Interviewer: The target is a DUF7716 domain-containing protein from Pseudomonas: MAEKKWGGEMVVYENLDILISEFKSLDKFGTLFVNRVQWARYPADAQIFLLVGDDELEDLNDQGCPVLAAENDAEYLLDVELFQSVVELQIEKMPDSAVSDFIFSINYYLENDDFYAPH

The starting nanobody, numbered sequentially along its chain, is: QVQLVESGGGLVQAGGSLRLSCAASGFTFKHSILHWYRQAPGKEREWVAAIRLGGGSTHYADSVKGRFTISRDNAKNTVYLQMNSLKPEDTAVYYCNVVIRSPKGPNEMYWGQGTQVTVSA

Modelled complex:
């Protein structure tokens, strides 16, 4: 279950389905983080960590990673605004999208720095 | 080669304004964050403001909120810190810092050399 808090605390989404179901309500100034091994092997089941404000931008370790993300072995995935654009475009072109379709579109963006938009 | 060069510091009276620049080159702006930090004599370095270079969202320390504005000009690869209503407590060396993020690799972090801001009573 995702837990949502204000005031710069980390929000944890238990899987991608939950994150997608709430994608319109995500703080557009936030950033998403994941464990990269879990994302590579089990993207549908990987926890996704949302950080905003001081926790994302100020409280960084020596490698420039948010301390809260590093404590959870999570690394940068994608800005929320970009994630929202990926999801929105996928739904627009294919309203019946399954989680696997969203995973493809997200990974396409990560690989190409461009949105997937098949016709 | 990553380069960060601050400029625009100087001496100003309380209540005045200054605009700092950070010329940033040698890296891809997408996914990167640029910060301003400051360090007053005898104090630890403190964070002032941040801007996402790809998306443009900004964040500020409470002590400067409403007085300072961070902005960018991607065509010139330059980030600005507009400082208004300056107080003697704002006296410090101001540094820009960039965190280069990648969805596939480790972060890289770079610092500028700093520019002095002195606010007289």
């Amino acid at each position: 279950m995702a837990e949502k808090k204000w005031g710069g605390e980390m929000v944890v989404y238990e899987n991608l389905d939950i994150l997608i179901s709430e994608f319109k309500s995500l703080d557009k100034f936030g950033t998403l983080f994941v464990n990269r091994v879990q994302w590579a092997r089990y993207p549908a089941d990987a926890q996704i960590f949302l950080l905003v404000g001081d926790d994302e931008l100020e409280d960084l370790n020596d490698q420039g990673c948010p301390v809260l993300a590093a404590e959870n072995d999570a690394e940068y995935l994608l800005d929320v605004e970009l994630f929202q654009s990926v999801v929105e475009l996928q739904i627009e072109k294919m309203p019946d999208s399954a989680v696997s379709d969203f995973i493809f579109s997200i990974n396409y963006y990560l690989e190409n720095d461009d949105f997937y938009a098949p016709h | 080669q990553v380069q960060l060069v601050e400029s625009g510091g100087g001496l100003v009276q309380a209540g005045g304004s200054l605009r700092l620049s950070c010329a940033a080159s040698g890296f891809t702006f997408k996914h990167s964050i640029l910060h301003w930090y400051r360090q007053a004599p005898g104090k630890e370095r403190e964070w002032v403001a941040a801007i996402r270079l790809g998306g443009g969202s900004t964040h500020y320390a409470d002590s400067v909120k409403g007085r300072f504005t961070i902005s960018r000009d991607n065509a010139k690869n330059t980030v600005y810190l507009q400082m208004n209503s300056l107080k003697p407590e704002d006296t410090a060396v101001y540094y820009c810092n960039v965190v280069i993020r990648s969805p596939k690799g480790p972060n890289e972090m770079y610092w500028g050399q700093g520019t002095q801001v002195t606010v007289s009573a």

Designer: Every structure and outcome here is a prediction, with no measurement behind it.

Interviewer: The first mutant combines p.His35Ala and p.Gly105Arg. Binder His35 hydrogen-bonds to the backbone of target Leu57, and Gly105 bonds through its own backbone to target Arg36. Which way does binding move?

Designer: Downward: predicted binding deteriorates, so the starting design remains the baseline. Neither new residue holds a steady contact. The missing hydrogen bonds may be the cost, but neither change can be singled out.

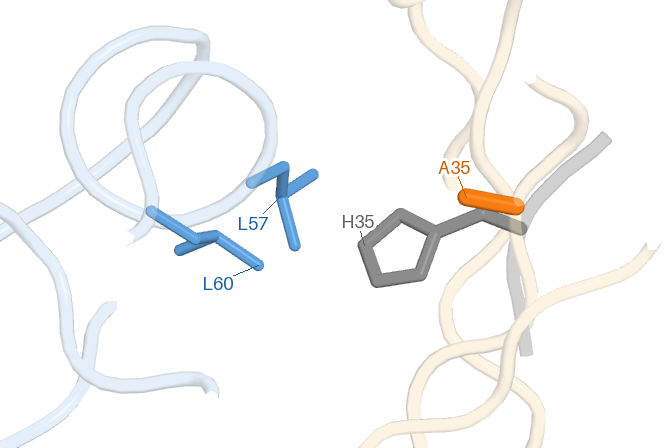
Binder p.His35Ala beside target Leu57 and Leu60, with the old side chain gray, the new one orange and target residues blue. Each close-up shows one of several predicted models, with close polar atoms joined by dashes; the discussion ignores those that don't recur across predictions.

Interviewer: Binder Arg101, in CDR3, forms salt bridges with target Glu56 and Asp79 and rests against Tyr76. Does p.Arg101His weaken the interaction?

Designer: Yes, the modelled interaction weakens, and arginine stays. Histidine still meets target Tyr76 but loses the salt bridges, probably because it is shorter and mostly uncharged.

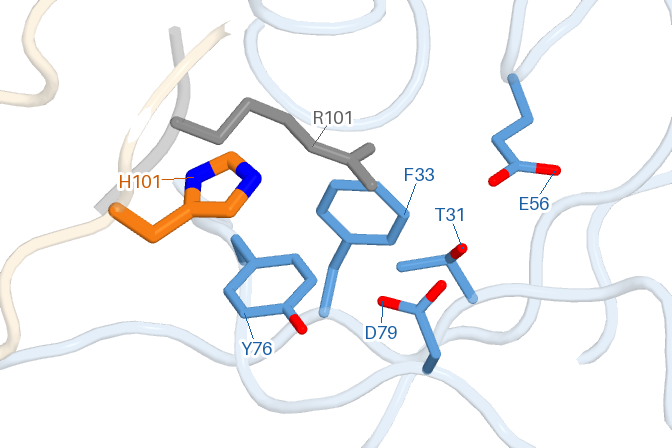
Binder p.Arg101His with target Thr31, Glu56, Tyr76 and Asp79.

Interviewer: Next come p.Lys30His and p.Gly105Trp. Binder Lys30 hydrogen-bonds to target Tyr109 and lies against Asp113, while Gly105 has its bond to target Arg36. Would you anticipate poorer binding?

Designer: Yes, weaker binding is expected, and the baseline stands. Both replacements only graze those partners. Histidine may lack the reach and tryptophan may distort the loop, though their effects are not separated.

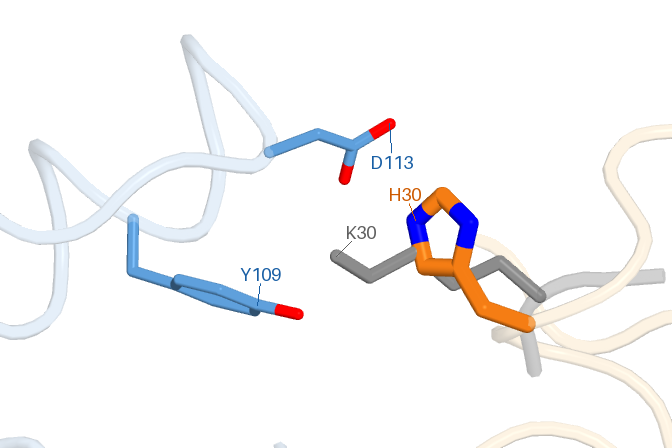
Binder p.Lys30His with target Tyr109 and Asp113.

Interviewer: Binder Pro103, in CDR3, sits against target Tyr76 and Leu110. In which direction does p.Pro103Tyr take binding?

Designer: Upward: predicted binding improves, making this the baseline. Tyr103 nestles against target Arg36, Trp39, Leu77 and Leu110, and its backbone hydrogen-bonds to Arg36. The larger ring probably covers this mostly hydrophobic patch more fully than proline can.

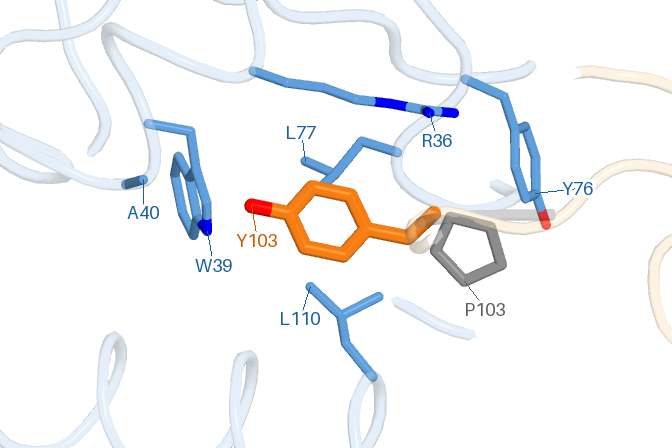
Binder p.Pro103Tyr with target Arg36, Trp39, Tyr76, Leu77 and Leu110.

Interviewer: Now p.Arg101Lys and p.Tyr103Leu replace that tyrosine and the arginine bridging target Glu56 and Asp79. Do they weaken the interaction?

Designer: Yes, greatly, in the prediction, so neither is kept. Lys101 touches target Tyr76 but forms no salt bridge, suggesting that charge alone is insufficient here. Leu103 keeps the backbone bond and touches target Trp39 and Leu110, but no longer packs against Arg36 or Leu77. Both losses may contribute.

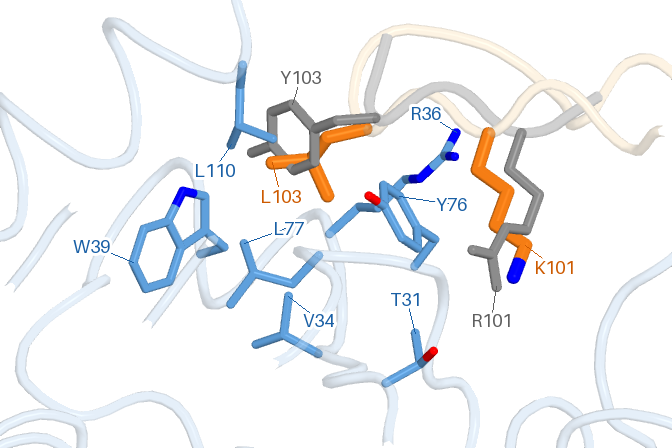
Binder p.Tyr103Leu and p.Arg101Lys with target Arg36, Trp39, Tyr76, Leu77 and Leu110.

Interviewer: Binder Ser102 bonds through its backbone to target Arg36. Would you expect p.Ser102Glu to bind less well than the baseline?

Designer: Yes, weaker binding is predicted, and serine stays. The backbone bond survives, so the local contacts don't explain the result. Farther off, binder Lys30 loses its packing with target Leu82, as does binder Arg52 with target Phe29 and Gly30.

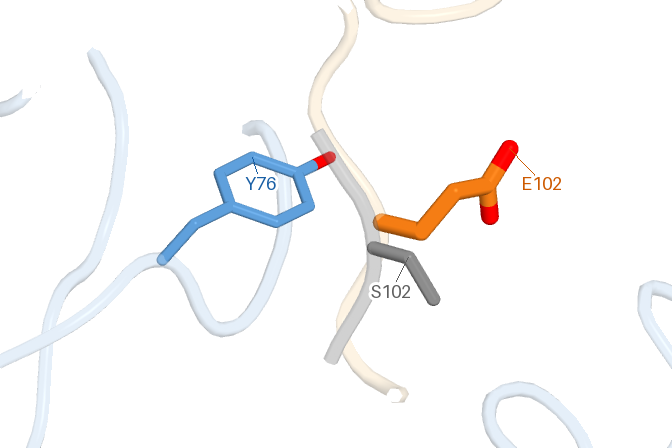
Binder p.Ser102Glu with target Tyr76.

Interviewer: In CDR2, take p.Arg52Lys with p.Ser57Asn. Binder Arg52 lies against target Phe29 and Gly30, hydrogen-bonds to Thr31 and the Phe29 backbone, and pairs with Glu56. Binder Ser57 also touches Phe29. Where does binding go?

Designer: Upward: computed binding improves, and both changes join the baseline. Lys52 keeps those polar contacts and adds a bond to the target's Gly30 backbone, a salt bridge to Asp79 and packing against Leu57. Asn57 adds a bond to the target's Phe29 backbone, while binder Arg101 loses its bridge to Glu56. Lysine's compact charged tip may fit this acidic site better, but the credit belongs to the pair.

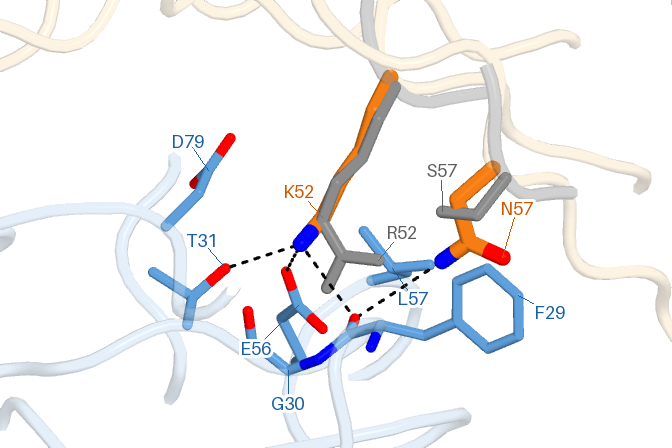
Binder p.Arg52Lys and p.Ser57Asn with target Phe29, Gly30, Thr31, Glu56, Leu57 and Asp79.

Interviewer: Then p.Lys52Tyr replaces that lysine, and p.Met109Thr replaces a CDR3 methionine touching target Gln63. Is the interaction weakened?

Designer: Yes, it is predicted to be far weaker, so the baseline holds. This mutant cannot be placed reliably on the target, leaving its contacts unknown. Losing the charge beside target Glu56 and Asp79 is one plausible cause.

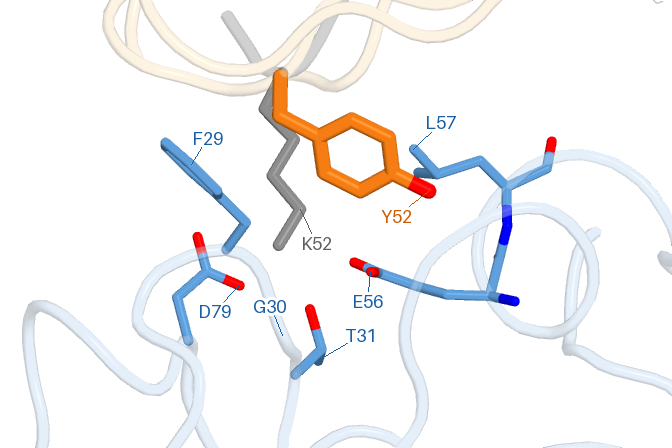
Binder p.Lys52Tyr, laid onto the earlier design's pose, with target Phe29, Thr31, Glu56 and Asp79.

Interviewer: Consider p.Asn57Ser with p.Arg101Gly. Binder Asn57 contacts target Phe29, and Arg101 contacts target Tyr76 and Asp79. Would you anticipate weaker binding?

Designer: Yes, much weaker binding is expected, and neither change is retained. No dependable bound arrangement emerges. Glycine cannot supply arginine's salt bridge, which may matter, but the reversion to serine could contribute too.

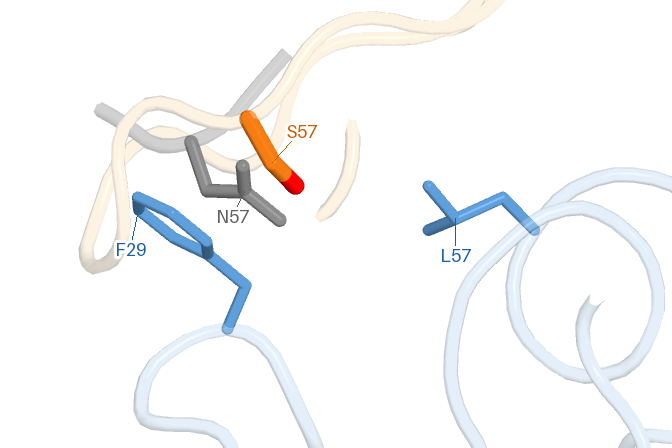
Binder p.Asn57Ser with target Phe29 and Leu57.

Interviewer: Binder Gly55, in CDR2, has no stable contact, while Lys104, in CDR3, forms a salt bridge with target Glu111. Which way do p.Gly55Asn and p.Lys104His shift binding?

Designer: Upward: modelled binding improves, and this mutant becomes the baseline. Asn55 hydrogen-bonds to target Glu81. His104 trades the salt bridge for packing against target Glu111 and a bond to the Leu110 backbone. Binder Arg101 also gains a bond to target Thr31, while binder His35 loses its bond to target Leu57. The additions seem to outweigh the losses, though neither change is tested alone.

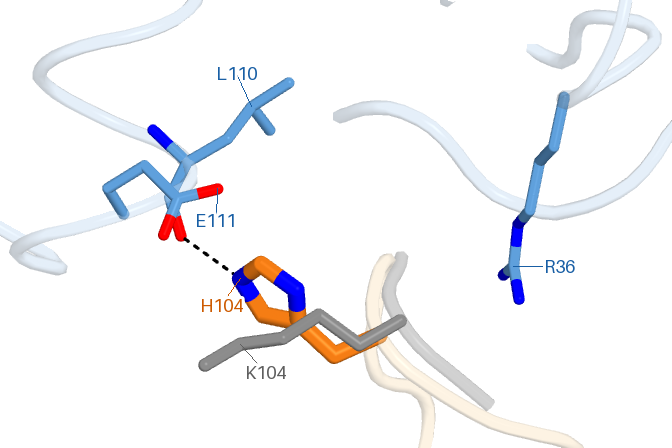
Binder p.Lys104His with target Arg36, Leu110 and Glu111.

Interviewer: Binder Lys30 now bonds to target Tyr109 and Asp113, including a salt bridge to the latter. Binder Asn107 bonds to the backbones of target Gln63 and Gly64. Do p.Lys30Pro and p.Asn107Tyr loosen the interaction?

Designer: Yes, the predicted interaction weakens sharply, and both are dropped. Pro30 makes no lasting contact. Tyr107 instead lies against target Gly64, Cys65 and Tyr76 and bonds to the Tyr76 backbone, which apparently cannot repay the polar contacts lost at these positions.

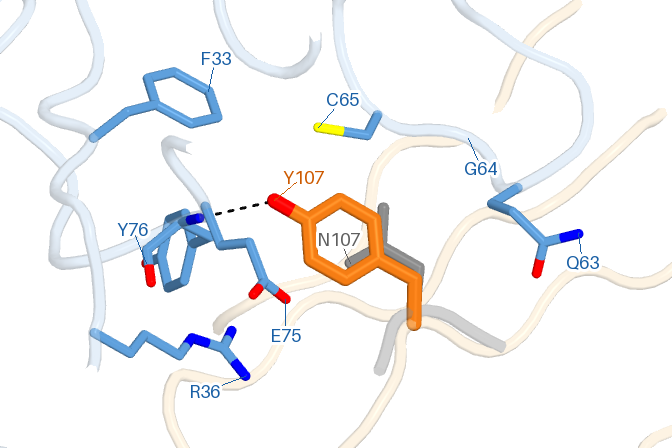
Binder p.Asn107Tyr with target Gln63, Gly64, Cys65 and Tyr76.

Interviewer: Binder Asn57 rests on target Phe29, and Arg101 engages target Thr31, Tyr76 and Asp79. Should a mutant with p.Asn57Gln and p.Arg101Gly bind less well?

Designer: Yes, far weaker binding is predicted, leaving the baseline unchanged. Gln57 still meets Phe29, whereas Gly101 has no steady partner. That points toward the missing arginine without isolating it.

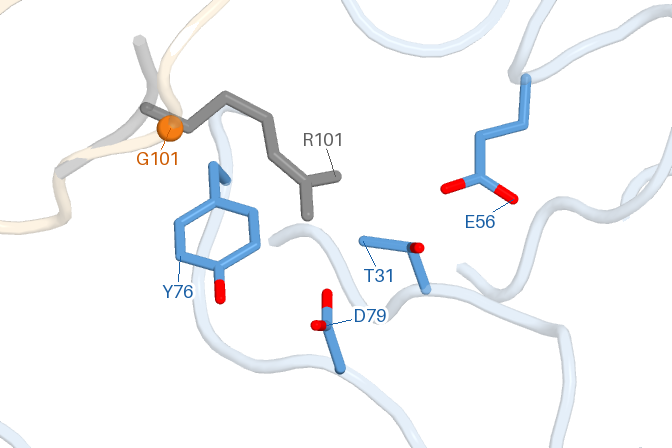
Binder p.Arg101Gly with target Thr31, Glu56, Tyr76 and Asp79.

Interviewer: With arginine making those same contacts, what direction does p.Arg101His alone give on this baseline?

Designer: Downward: computed binding deteriorates steeply, so arginine remains. Histidine retains only the packing against target Tyr76. This change stands alone, supporting the inference that arginine's reach and charge are needed for target Thr31 and Asp79.

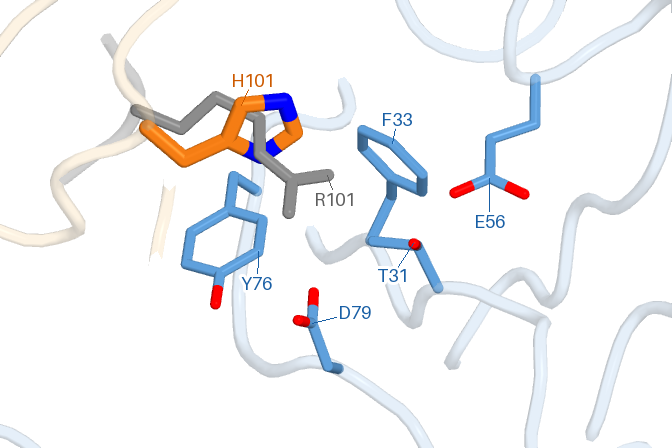
Binder p.Arg101His with target Thr31, Phe33, Glu56, Tyr76 and Asp79.

Interviewer: And p.Asn57Ser with p.Arg101Tyr, replacing the asparagine on target Phe29 and that same arginine? Does the interaction weaken?

Designer: Yes, the modelled interaction weakens, and neither is adopted. Ser57 still touches Phe29. Tyr101 lies against target Thr31, Phe33 and Tyr76 and hydrogen-bonds to Glu56, but target Asp79 loses its bridges to binder positions 101 and 52. A neutral ring probably cannot replace the charge.

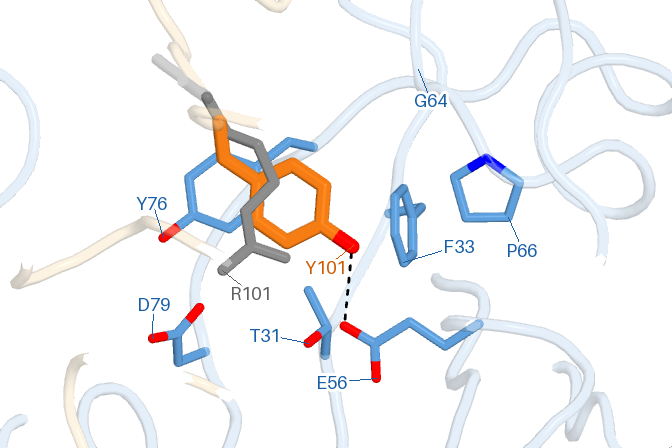
Binder p.Arg101Tyr with target Thr31, Phe33, Glu56, Tyr76 and Asp79.

Interviewer: Binder His59, in CDR2, sits against target Gly53, Asp54 and Leu57, bonding to Asp54's side chain and backbone. Would you anticipate poorer binding from p.His59Ile?

Designer: Yes, much poorer binding is expected, so histidine stays. Isoleucine still touches target Asp54 and Leu57, but its hydrocarbon side chain cannot hydrogen-bond, which likely explains the loss.

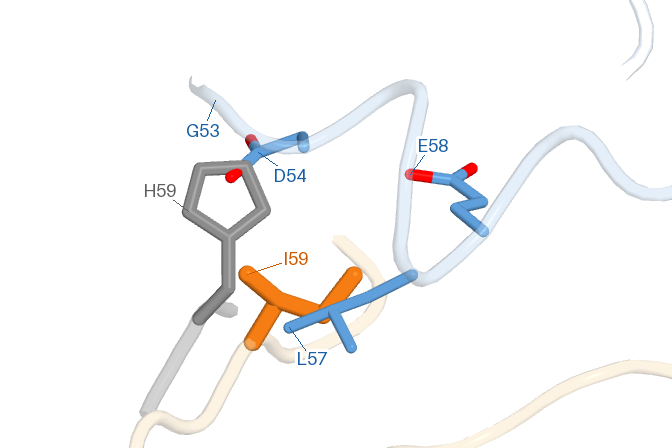
Binder p.His59Ile with target Gly53, Asp54, Leu57 and Glu58.

Interviewer: Binder Ile33, in CDR1, touches target Leu57, and Asn107 holds the target backbone at Gln63 and Gly64. Where do p.Ile33Trp and p.Asn107Gln send binding?

Designer: Downward: predicted binding deteriorates greatly, and the baseline stands. There is no trustworthy pose to explain why. Both replacements are larger, so crowding is possible.

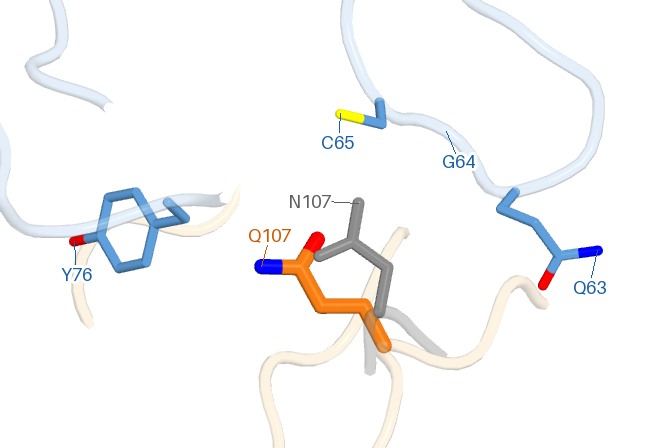
Binder p.Asn107Gln, laid onto the earlier design's pose, with target Gln63, Gly64, Cys65 and Tyr76.

Interviewer: Which design comes out best overall?

Designer: The one carrying p.Arg52Lys, p.Gly55Asn, p.Ser57Asn, p.Pro103Tyr and p.Lys104His. It is predicted to bind far better than the start, with a confidently modelled interface. Its sequence is: QVQLVESGGGLVQAGGSLRLSCAASGFTFKHSILHWYRQAPGKEREWVAAIKLGNGNTHYADSVKGRFTISRDNAKNTVYLQMNSLKPEDTAVYYCNVVIRSYHGPNEMYWGQGTQVTVSA

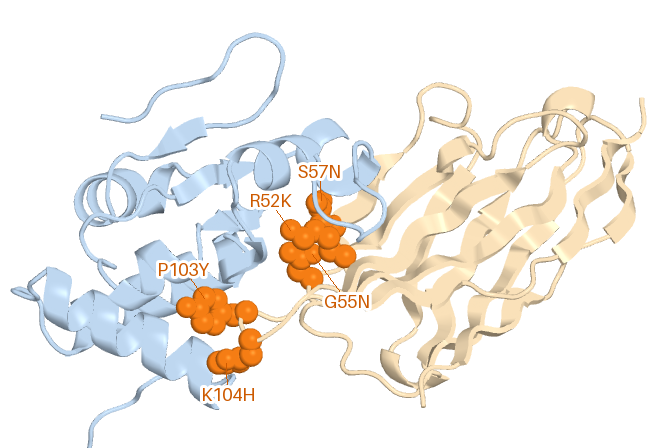
The whole final complex, with the target pale blue, the binder pale orange and side chains that differ from the start as orange spheres.

Interviewer: What does this target want from a binder?

Designer: The predictions favor precisely placed positive charge facing target Glu56 and Asp79, supplied by binder Lys52 and Arg101. They also favor a large aromatic side chain at binder 103, against target Trp39, Leu77 and Leu110, and a hydrogen-bonding histidine at binder 59, facing target Asp54.

Around that core, the favored design keeps binder Lys30 on target Tyr109 and Asp113, binder Ile33 on target Leu57, binder Asn107 on the target backbone, and the CDR3 backbone on target Arg36. Binder Asn55, Asn57 and His104 suit this arrangement, although each is supported only as part of a pair.

The predictions argue most directly against replacing binder Arg101, giving up the hydrogen bonds of His59, or putting glutamate at 102. Paired changes also caution against losing Lys30 or adding bulk at binder positions 33, 52, 105 and 107.